User: What chemical problem does a binder face on this DUF4288 domain-containing protein from an unclassified Caudoviricetes virus? The binder is a nanobody, and both chains are numbered sequentially, without an antibody numbering scheme.

Target: MGWSIALIQNTVVVPEEERMAVAKKLIKVTDKFWDVDETISGVDAMNVVFYGGKLEFDGDDMEHMDYVTGNDEACAALAAAGATGRLTFGSLEGDNRGTFWGVEFASGHYRRLRATTADINWNIGTSIPA

Starting nanobody: QVQLVETGGGLVQAGGSLRLSCVASGGSYIILKMGWFRQAPGKERDFVAGIIIRRGVTYYQDSVKGRFTISRDNAKNTVYLQMNSLKPEDTAVYYCKARLRSDSNPHDYSDVWGRGTLVTVSS

In silico complex, binder last:
């Protein structure tokens, strides 16, 4: 059985000139998510991975497919492409209800975030180079 | 259970065209994405084209881009593959795949494959 997760924040910005290349890298390192590999064109990769200039997380209102935050290769690819901002998700059900997790990008690095309910206090992780 | 049935395969001369259809039937489900894969004799099954149903976004293997077009008819639960400018190397069994959200547990995903339809492109 799966768990419902929700996208909480998505302020991640990738420089426009880097989006096509990073989309191809993301598809490669998350291949079970997309059913494709690096033979897809850069334009198609960008259209799959981004919508309206923002990373897209397919699903319905109650369920998102987080292919990024727990995947070091995906996070490193985004950091190397100059991503900035935060990407956070939260659990809606089960024993983990009221927990939140994510990643923050800055200056070619990323760090993981974790929080719980009521008084969210993000624990800042070790900076990891791209 | 959900079933996918491909039709439209056959023998065609190089340079010709074929239109494949994939009809999803049975069960209660939400289709998240559909796609076409192909398997030539002695080779692994390879991605050809896909569509994300909610967004209508299409994507293609580079070797078929510009020649093949994937499209959908949501009212008929059908996905099409229009194959133009066919080449002998396009000869393969073409399989439809769907990623579905289960009707018994809306948080489960399942992948369903069709039985395939043979496309033969002669020189």
């Amino acid at each position: 059985m799966g768990w419902s997760i929700a996208l909480i924040q998505n302020t991640v910005v990738v420089p426009e000139e880097e989006r096509m290349a990073v989309a191809k890298k993301l598809i490669k390192v998350t291949d079970k998510f997309w059913d494709v590999d690096e033979t897809i064109s850069g334009v198609d990769a960008m259209n799959v991975v981004f919508y309206g200039g923002k990373l897209e997380f397919d699903g319905d209102d109650m369920e998102h497919m987080d292919y990024v935050t727990g995947n070091d290769e995906a996070c490193a690819a985004l950091a190397a492409a100059g991503a900035t901002g935060r990407l956070t998700f939260g659990s809606l059900e089960g024993d983990n209800r009221g927990t939140f997790w994510g990643v923050e990008f800055a200056s070619g690095h990323y760090r993981r975030l974790r929080a719980t309910t009521a008084d969210i206090n993000w624990n800042i992780g070790t900076s990891i180079p791209a | 259970q959900v079933q996918l049935v491909e039709t439209g395969g056959g023998l065609v001369q190089a340079g010709g065209s074929l239109r494949l259809s994939c009809v999803a039937s049975g069960g209660s489900y939400i289709i998240l994405k559909m796609g076409w894969f192909r398997q030539a004799p002695g080779k692994e099954r390879d991605f050809v084209a896909g569509i994300i149903i909610r967004r209508g976004v299409t994507y293609y293997q580079d070797s078929v881009k510009g020649r093949f077009t994937i499209s959908r008819d949501n009212a008929k639960n059908t996905v099409y593959l229009q194959m133009n400018s066919l080449k002998p190397e396009d000869t393969a069994v073409y399989y439809c795949k769907a990623r579905l959200r289960s009707d018994s547990n809306p948080h489960d995903y399942s992948d369903v494959w069709g039985r395939g339809t043979l496309v033969t492109v002669s020189s």

Advisor: The site mixes aromatic and aliphatic side chains with many acidic ones, spread over helices and loops. A binder has to cover greasy surface without stripping water from charged groups and leaving them unpaired. Every structure and effect on binding here is computed, a plausible estimate rather than a measurement.

User: The starting nanobody has no reliable predicted pose. What does Y59L in CDR2 do?

Advisor: It is predicted to boost binding greatly. The nanobody now settles into a defined position, with L59 against target D44 and V48. A compact, nonpolar leucine may fit where a tyrosine ring cannot, though there is no trustworthy starting pose to compare. This design becomes the reference, the running best on which further replacements are made.

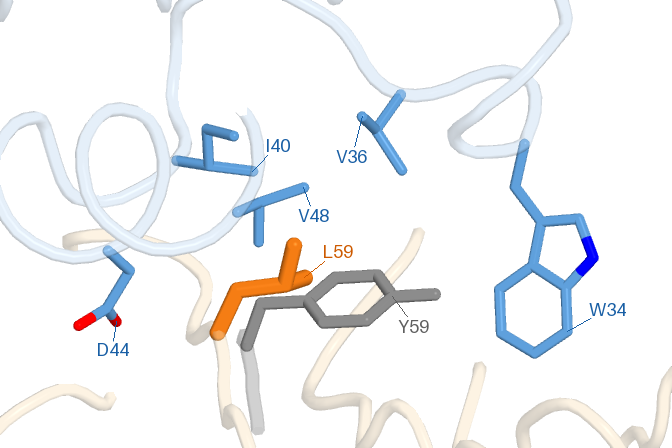
Y59L with target W34, V36, I40, D44 and V48; in the close-ups, the old side chain is gray, the new one orange and the target's residues blue. Only one of the repeated predictions is pictured each time, with dashes for its possible hydrogen bonds; only those that persist from model to model count as bonds in the text.

User: What about K33I in CDR1?

Advisor: Predicted binding diminishes sharply. Binder K33 lies against target W34 and hydrogen-bonds to the backbone of target K32, whereas the isoleucine design has no dependable pose. Lysine offers both a hydrocarbon stem and a charged tip, and isoleucine probably cannot cover both roles. K33 stays.

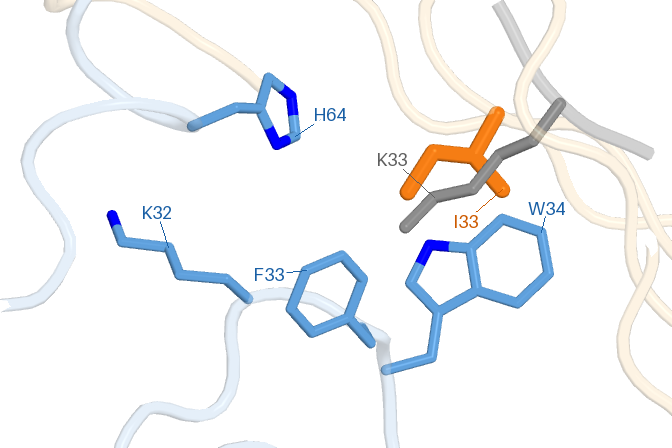
K33I with target K32, F33, W34 and H64.

User: How does R55K in CDR2 fare?

Advisor: This replacement is predicted to diminish binding severely. R55 forms a salt bridge with target E56 and hydrogen-bonds to the target backbone at N47, V48 and F50. With lysine, no convincing pose emerges. The charge is the same, so arginine's broad guanidinium group, which can donate hydrogen bonds in several directions, seems to matter. The reference keeps R55.

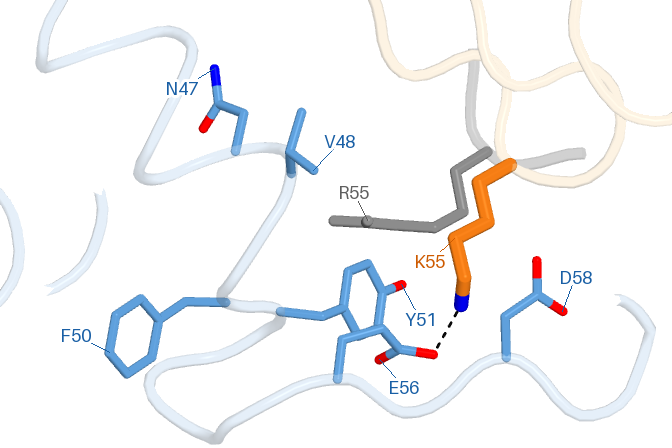
R55K with target N47, V48, F50, Y51, E56 and D58.

User: And L59I, back in CDR2?

Advisor: It is predicted to diminish binding. Isoleucine keeps leucine's contacts with target D44 and V48 and adds I40. Elsewhere, binder F37 and K97 pick up target D35, and binder K65 reaches target S41. However, binder Y60 loses its backbone hydrogen bond with target S41, and binder Q61 leaves target T39. Branching closer to the backbone may unseat this neighboring stretch, so L59 remains.

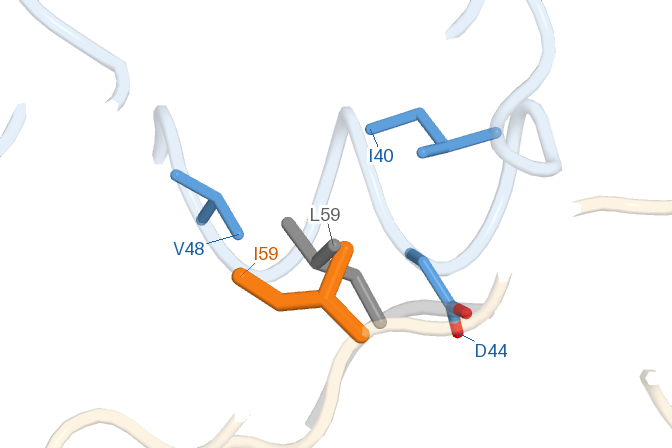
L59I with target I40, D44 and V48.

User: What happens with I52Y, also in CDR2?

Advisor: Here the prediction is a boost in binding. Isoleucine touches only target V48, while tyrosine lies against W34, V48 and D58 and hydrogen-bonds to D31 and W34. A ring with a polar tip plausibly suits this mixed surface.

The pose also shifts. Binder K33 gives up the target K32 backbone for a salt bridge with D31, binder R55 pairs with target D58, and binder L59 reaches target I27. Binder L32 leaves target D60 and D61. The design with Y52 is the new reference.

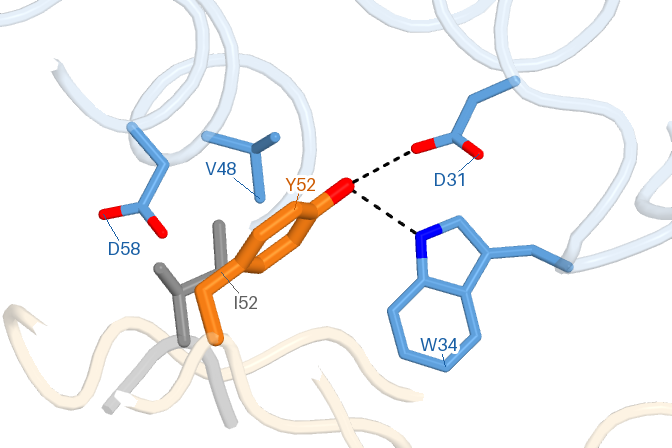
I52Y with target D31, W34, V48 and D58.

User: Does D111I in CDR3 make a difference?

Advisor: Predicted binding is essentially unchanged. Aspartate and isoleucine both rest on target F33, so a greasier partner for that ring brings no evident benefit here. D111 is retained.

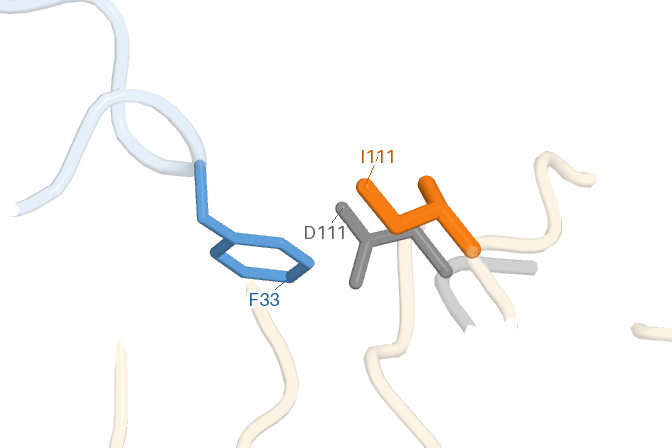
D111I with target F33.

User: What does R55I do in CDR2?

Advisor: A large drop in binding is predicted. In the current reference, R55 lies against target Y51 and forms a salt bridge with D58. Isoleucine touches only V48, and the pose moves. Binder V57 and H107 find target D44 and I5, but binder F47 loses target I40, and binder L59 loses I27 and D44. Together with the lysine result, this suggests that arginine's reach and polar head help hold the nanobody in place. R55 stays.

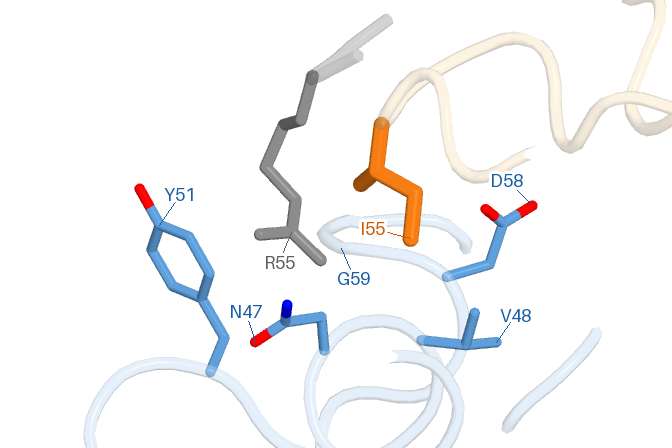
R55I with target N47, V48, Y51, D58 and G59.

User: How about G50A in CDR2?

Advisor: That is predicted to diminish binding greatly. Glycine only grazes target W34. Alanine's methyl group makes fuller contact with the ring, but binder L59 loses its own contact with it. The likely reading is that glycine leaves room for W34 to settle among the surrounding binder residues, so an added contact can still be a cost. G50 is kept.

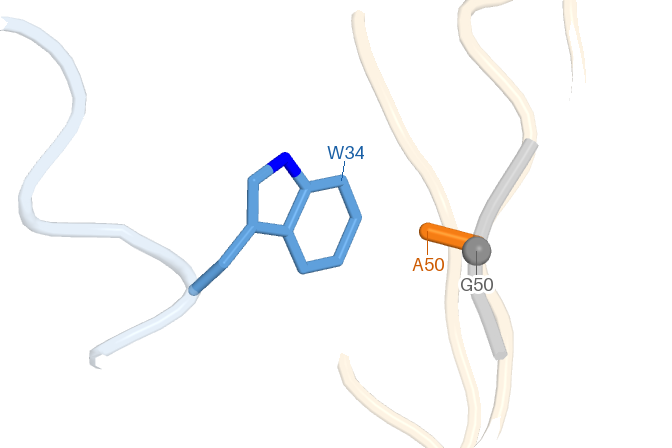
G50A with target W34.

User: What comes of V57T in CDR2?

Advisor: The replacement is predicted to boost binding. Valine sits against target N47 and V48. Threonine, similar in shape, keeps both and also meets target D58, hydrogen-bonding to it through side chain and backbone. Nearby, binder R55 gains hydrogen bonds to the target backbone at N47 and V48, and its own backbone bonds to D58. Swapping a methyl for a hydroxyl appears to satisfy the aspartate while preserving the fit. The reference now includes T57.

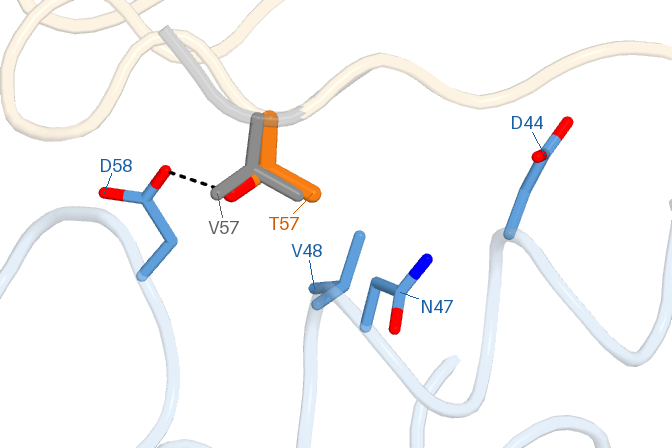
V57T with target D44, N47, V48 and D58.

User: And I30R in CDR1?

Advisor: It leaves predicted binding about where it was. Neither residue makes lasting contact with the target. A salt bridge appears between binder R101 and target D61, without a net gain. Extra positive charge at this distance seems to do little, even with an acidic target, and I30 remains.

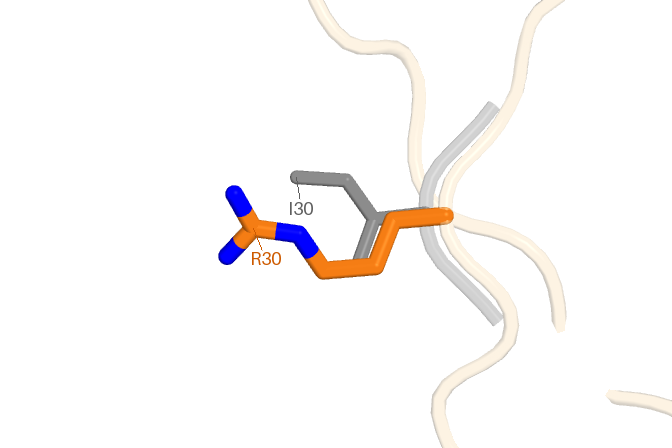
I30R, with no target residue near enough to be drawn.

User: What is the effect of R54S in CDR2?

Advisor: Little change in binding is predicted. R54 forms a salt bridge with target D58 and a hydrogen bond to the backbone of target G59, while serine merely touches G59. The contacts do not explain why that loss is tolerated, although binder Y52, R55 and T57 also engage D58 in the reference and may compensate. R54 stays.

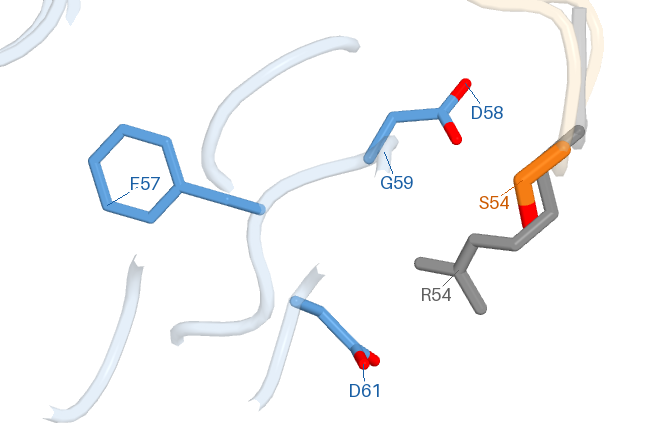
R54S with target F57, D58, G59 and D61.

User: What about its neighbor, with I53L?

Advisor: Binding is predicted to hold steady. Neither isomer touches the target consistently, so the position of the branch probably matters little here. The reference keeps I53.

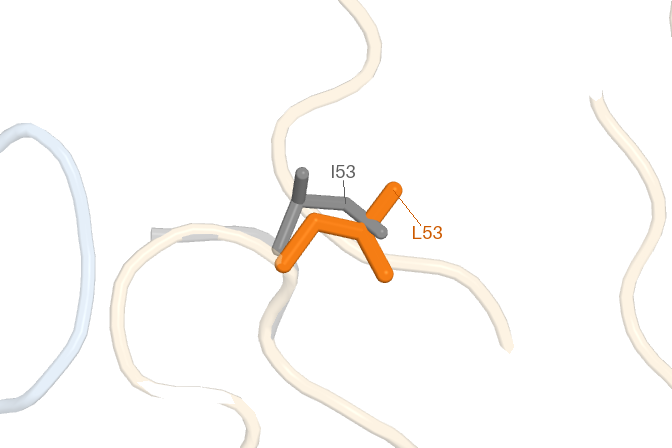
I53L, with no target residue near enough to be drawn.

User: How does D111E in CDR3 compare?

Advisor: It makes no appreciable difference to predicted binding. Glutamate is longer but has the same charge, and it rests on target F33 as aspartate does. Binder L32 regains contact with target D60, to no clear advantage, so D111 stays.

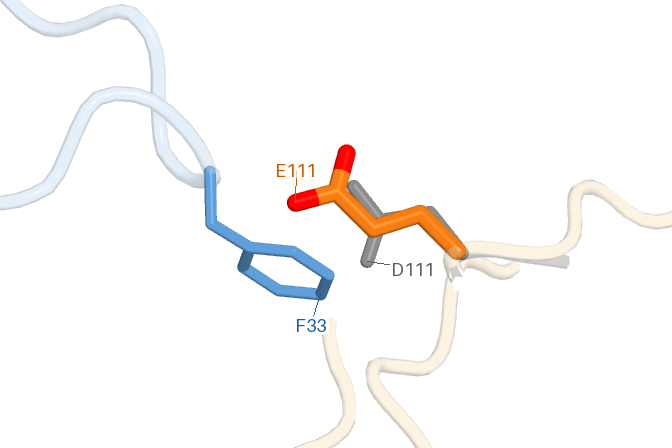
D111E with target F33.

User: And D111M at the same position?

Advisor: Again, binding is predicted to stay much the same. Methionine's flexible, nonpolar chain also lies on target F33. With acidic, branched and sulfur-containing side chains all comparable, this contact appears undemanding. The replacement is not carried forward.

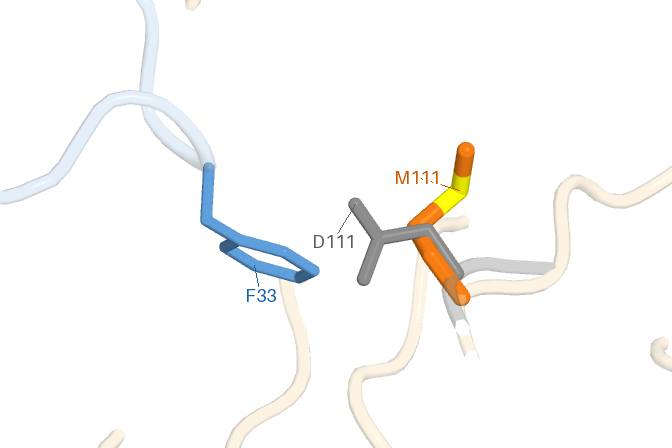
D111M with target F33.

User: What does K33T do in CDR1?

Advisor: Threonine is predicted to diminish binding. It preserves lysine's contacts with target F33 and W34 but loses the salt bridge to target D31. Binder R99 pairs with D31 instead, and binder H107 loses its hydrogen bond to target E63. That rearrangement apparently falls short of having a long, positive side chain at position 33, so K33 remains.

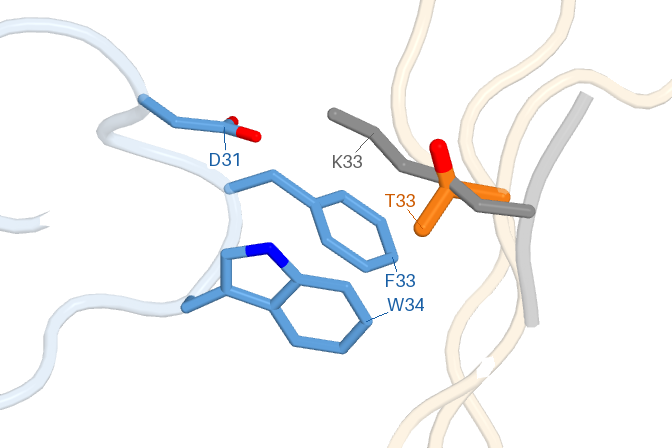
K33T with target D31, F33 and W34.

User: How does G50P in CDR2 turn out?

Advisor: Predicted binding falls steeply. Glycine just brushes target W34, and with proline the nanobody has no reliable pose. Like alanine, proline may fill space that W34 needs. It also restricts the backbone and removes an amide hydrogen, which could disturb the strand. G50 stays.

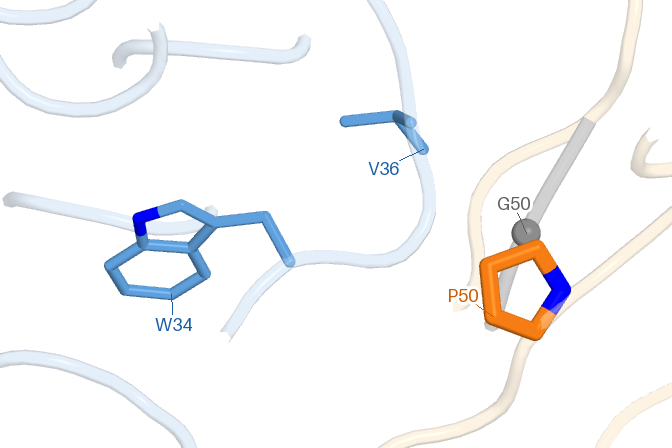
G50P with target W34 and V36.

User: And K33W in CDR1?

Advisor: It is predicted to diminish binding drastically. Lysine pairs with target D31 while lying along F33 and W34, but the tryptophan design yields no credible pose. An indole cannot form that salt bridge and may crowd the target's rings. Isoleucine, threonine and tryptophan all lack lysine's charge and flexibility, a plausible common cause of their losses. K33 is retained.

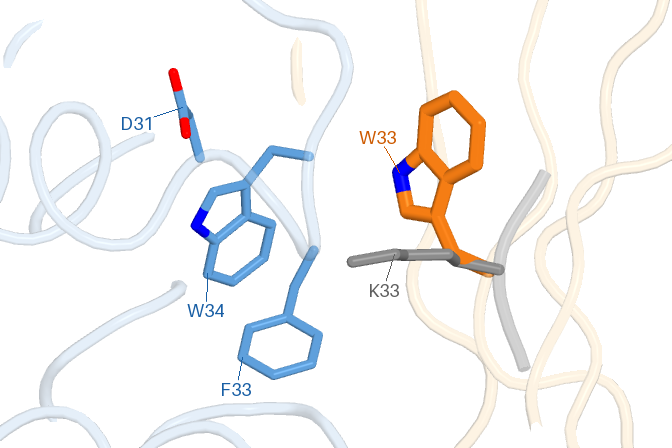
K33W with target D31, F33 and W34.

User: Which design is best overall?

Advisor: The one carrying I52Y/V57T/Y59L, all in CDR2. It has a confidently modelled interface and is predicted to bind far better than the starting nanobody.

Final sequence: QVQLVETGGGLVQAGGSLRLSCVASGGSYIILKMGWFRQAPGKERDFVAGIYIRRGTTLYQDSVKGRFTISRDNAKNTVYLQMNSLKPEDTAVYYCKARLRSDSNPHDYSDVWGRGTLVTVSS

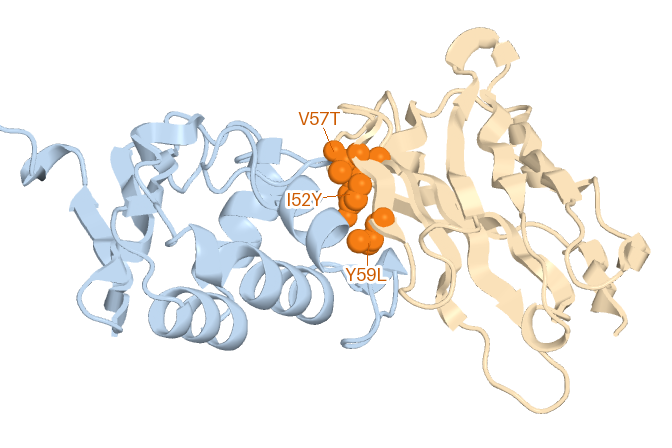
The whole final complex, with the target pale blue, the binder pale orange and the side chains that differ from the start as orange spheres.

User: So what does this target want from a binder?

Advisor: The predictions favor close nonpolar packing around target W34 and V48, with polar partners placed beside target D31 and D58.

On the binder, position 59 favors leucine, which covers target I27, W34, I40, D44 and A45. Glycine at 50 appears to leave room for W34, and tyrosine at 52 combines packing with hydrogen bonds to D31 and W34. Threonine at 57 supplies a hydroxyl for D58. Lysine at 33 pairs with D31 while lying on the target's aromatic rings, and arginine at 55 bonds to the target backbone at N47, V48 and E56.

Other modelled contacts surround these, though no replacement tests them directly. In the binder's framework, F37 and F47 meet target W34, Y60, Q61 and D62 run along target T39 and S41, and K65 pairs with target D44. In CDR3, K97 and R99 lie on target F33, P106 and H107 touch target W3, and H107 and Y109 hydrogen-bond to target E63.

Binder positions 30, 53, 54 and 111 tolerate the replacements tried but gain nothing from them. The predictions argue against uncharged residues at 33, anything larger than glycine at 50, tyrosine or isoleucine at 59, and replacing arginine at 55, even with lysine.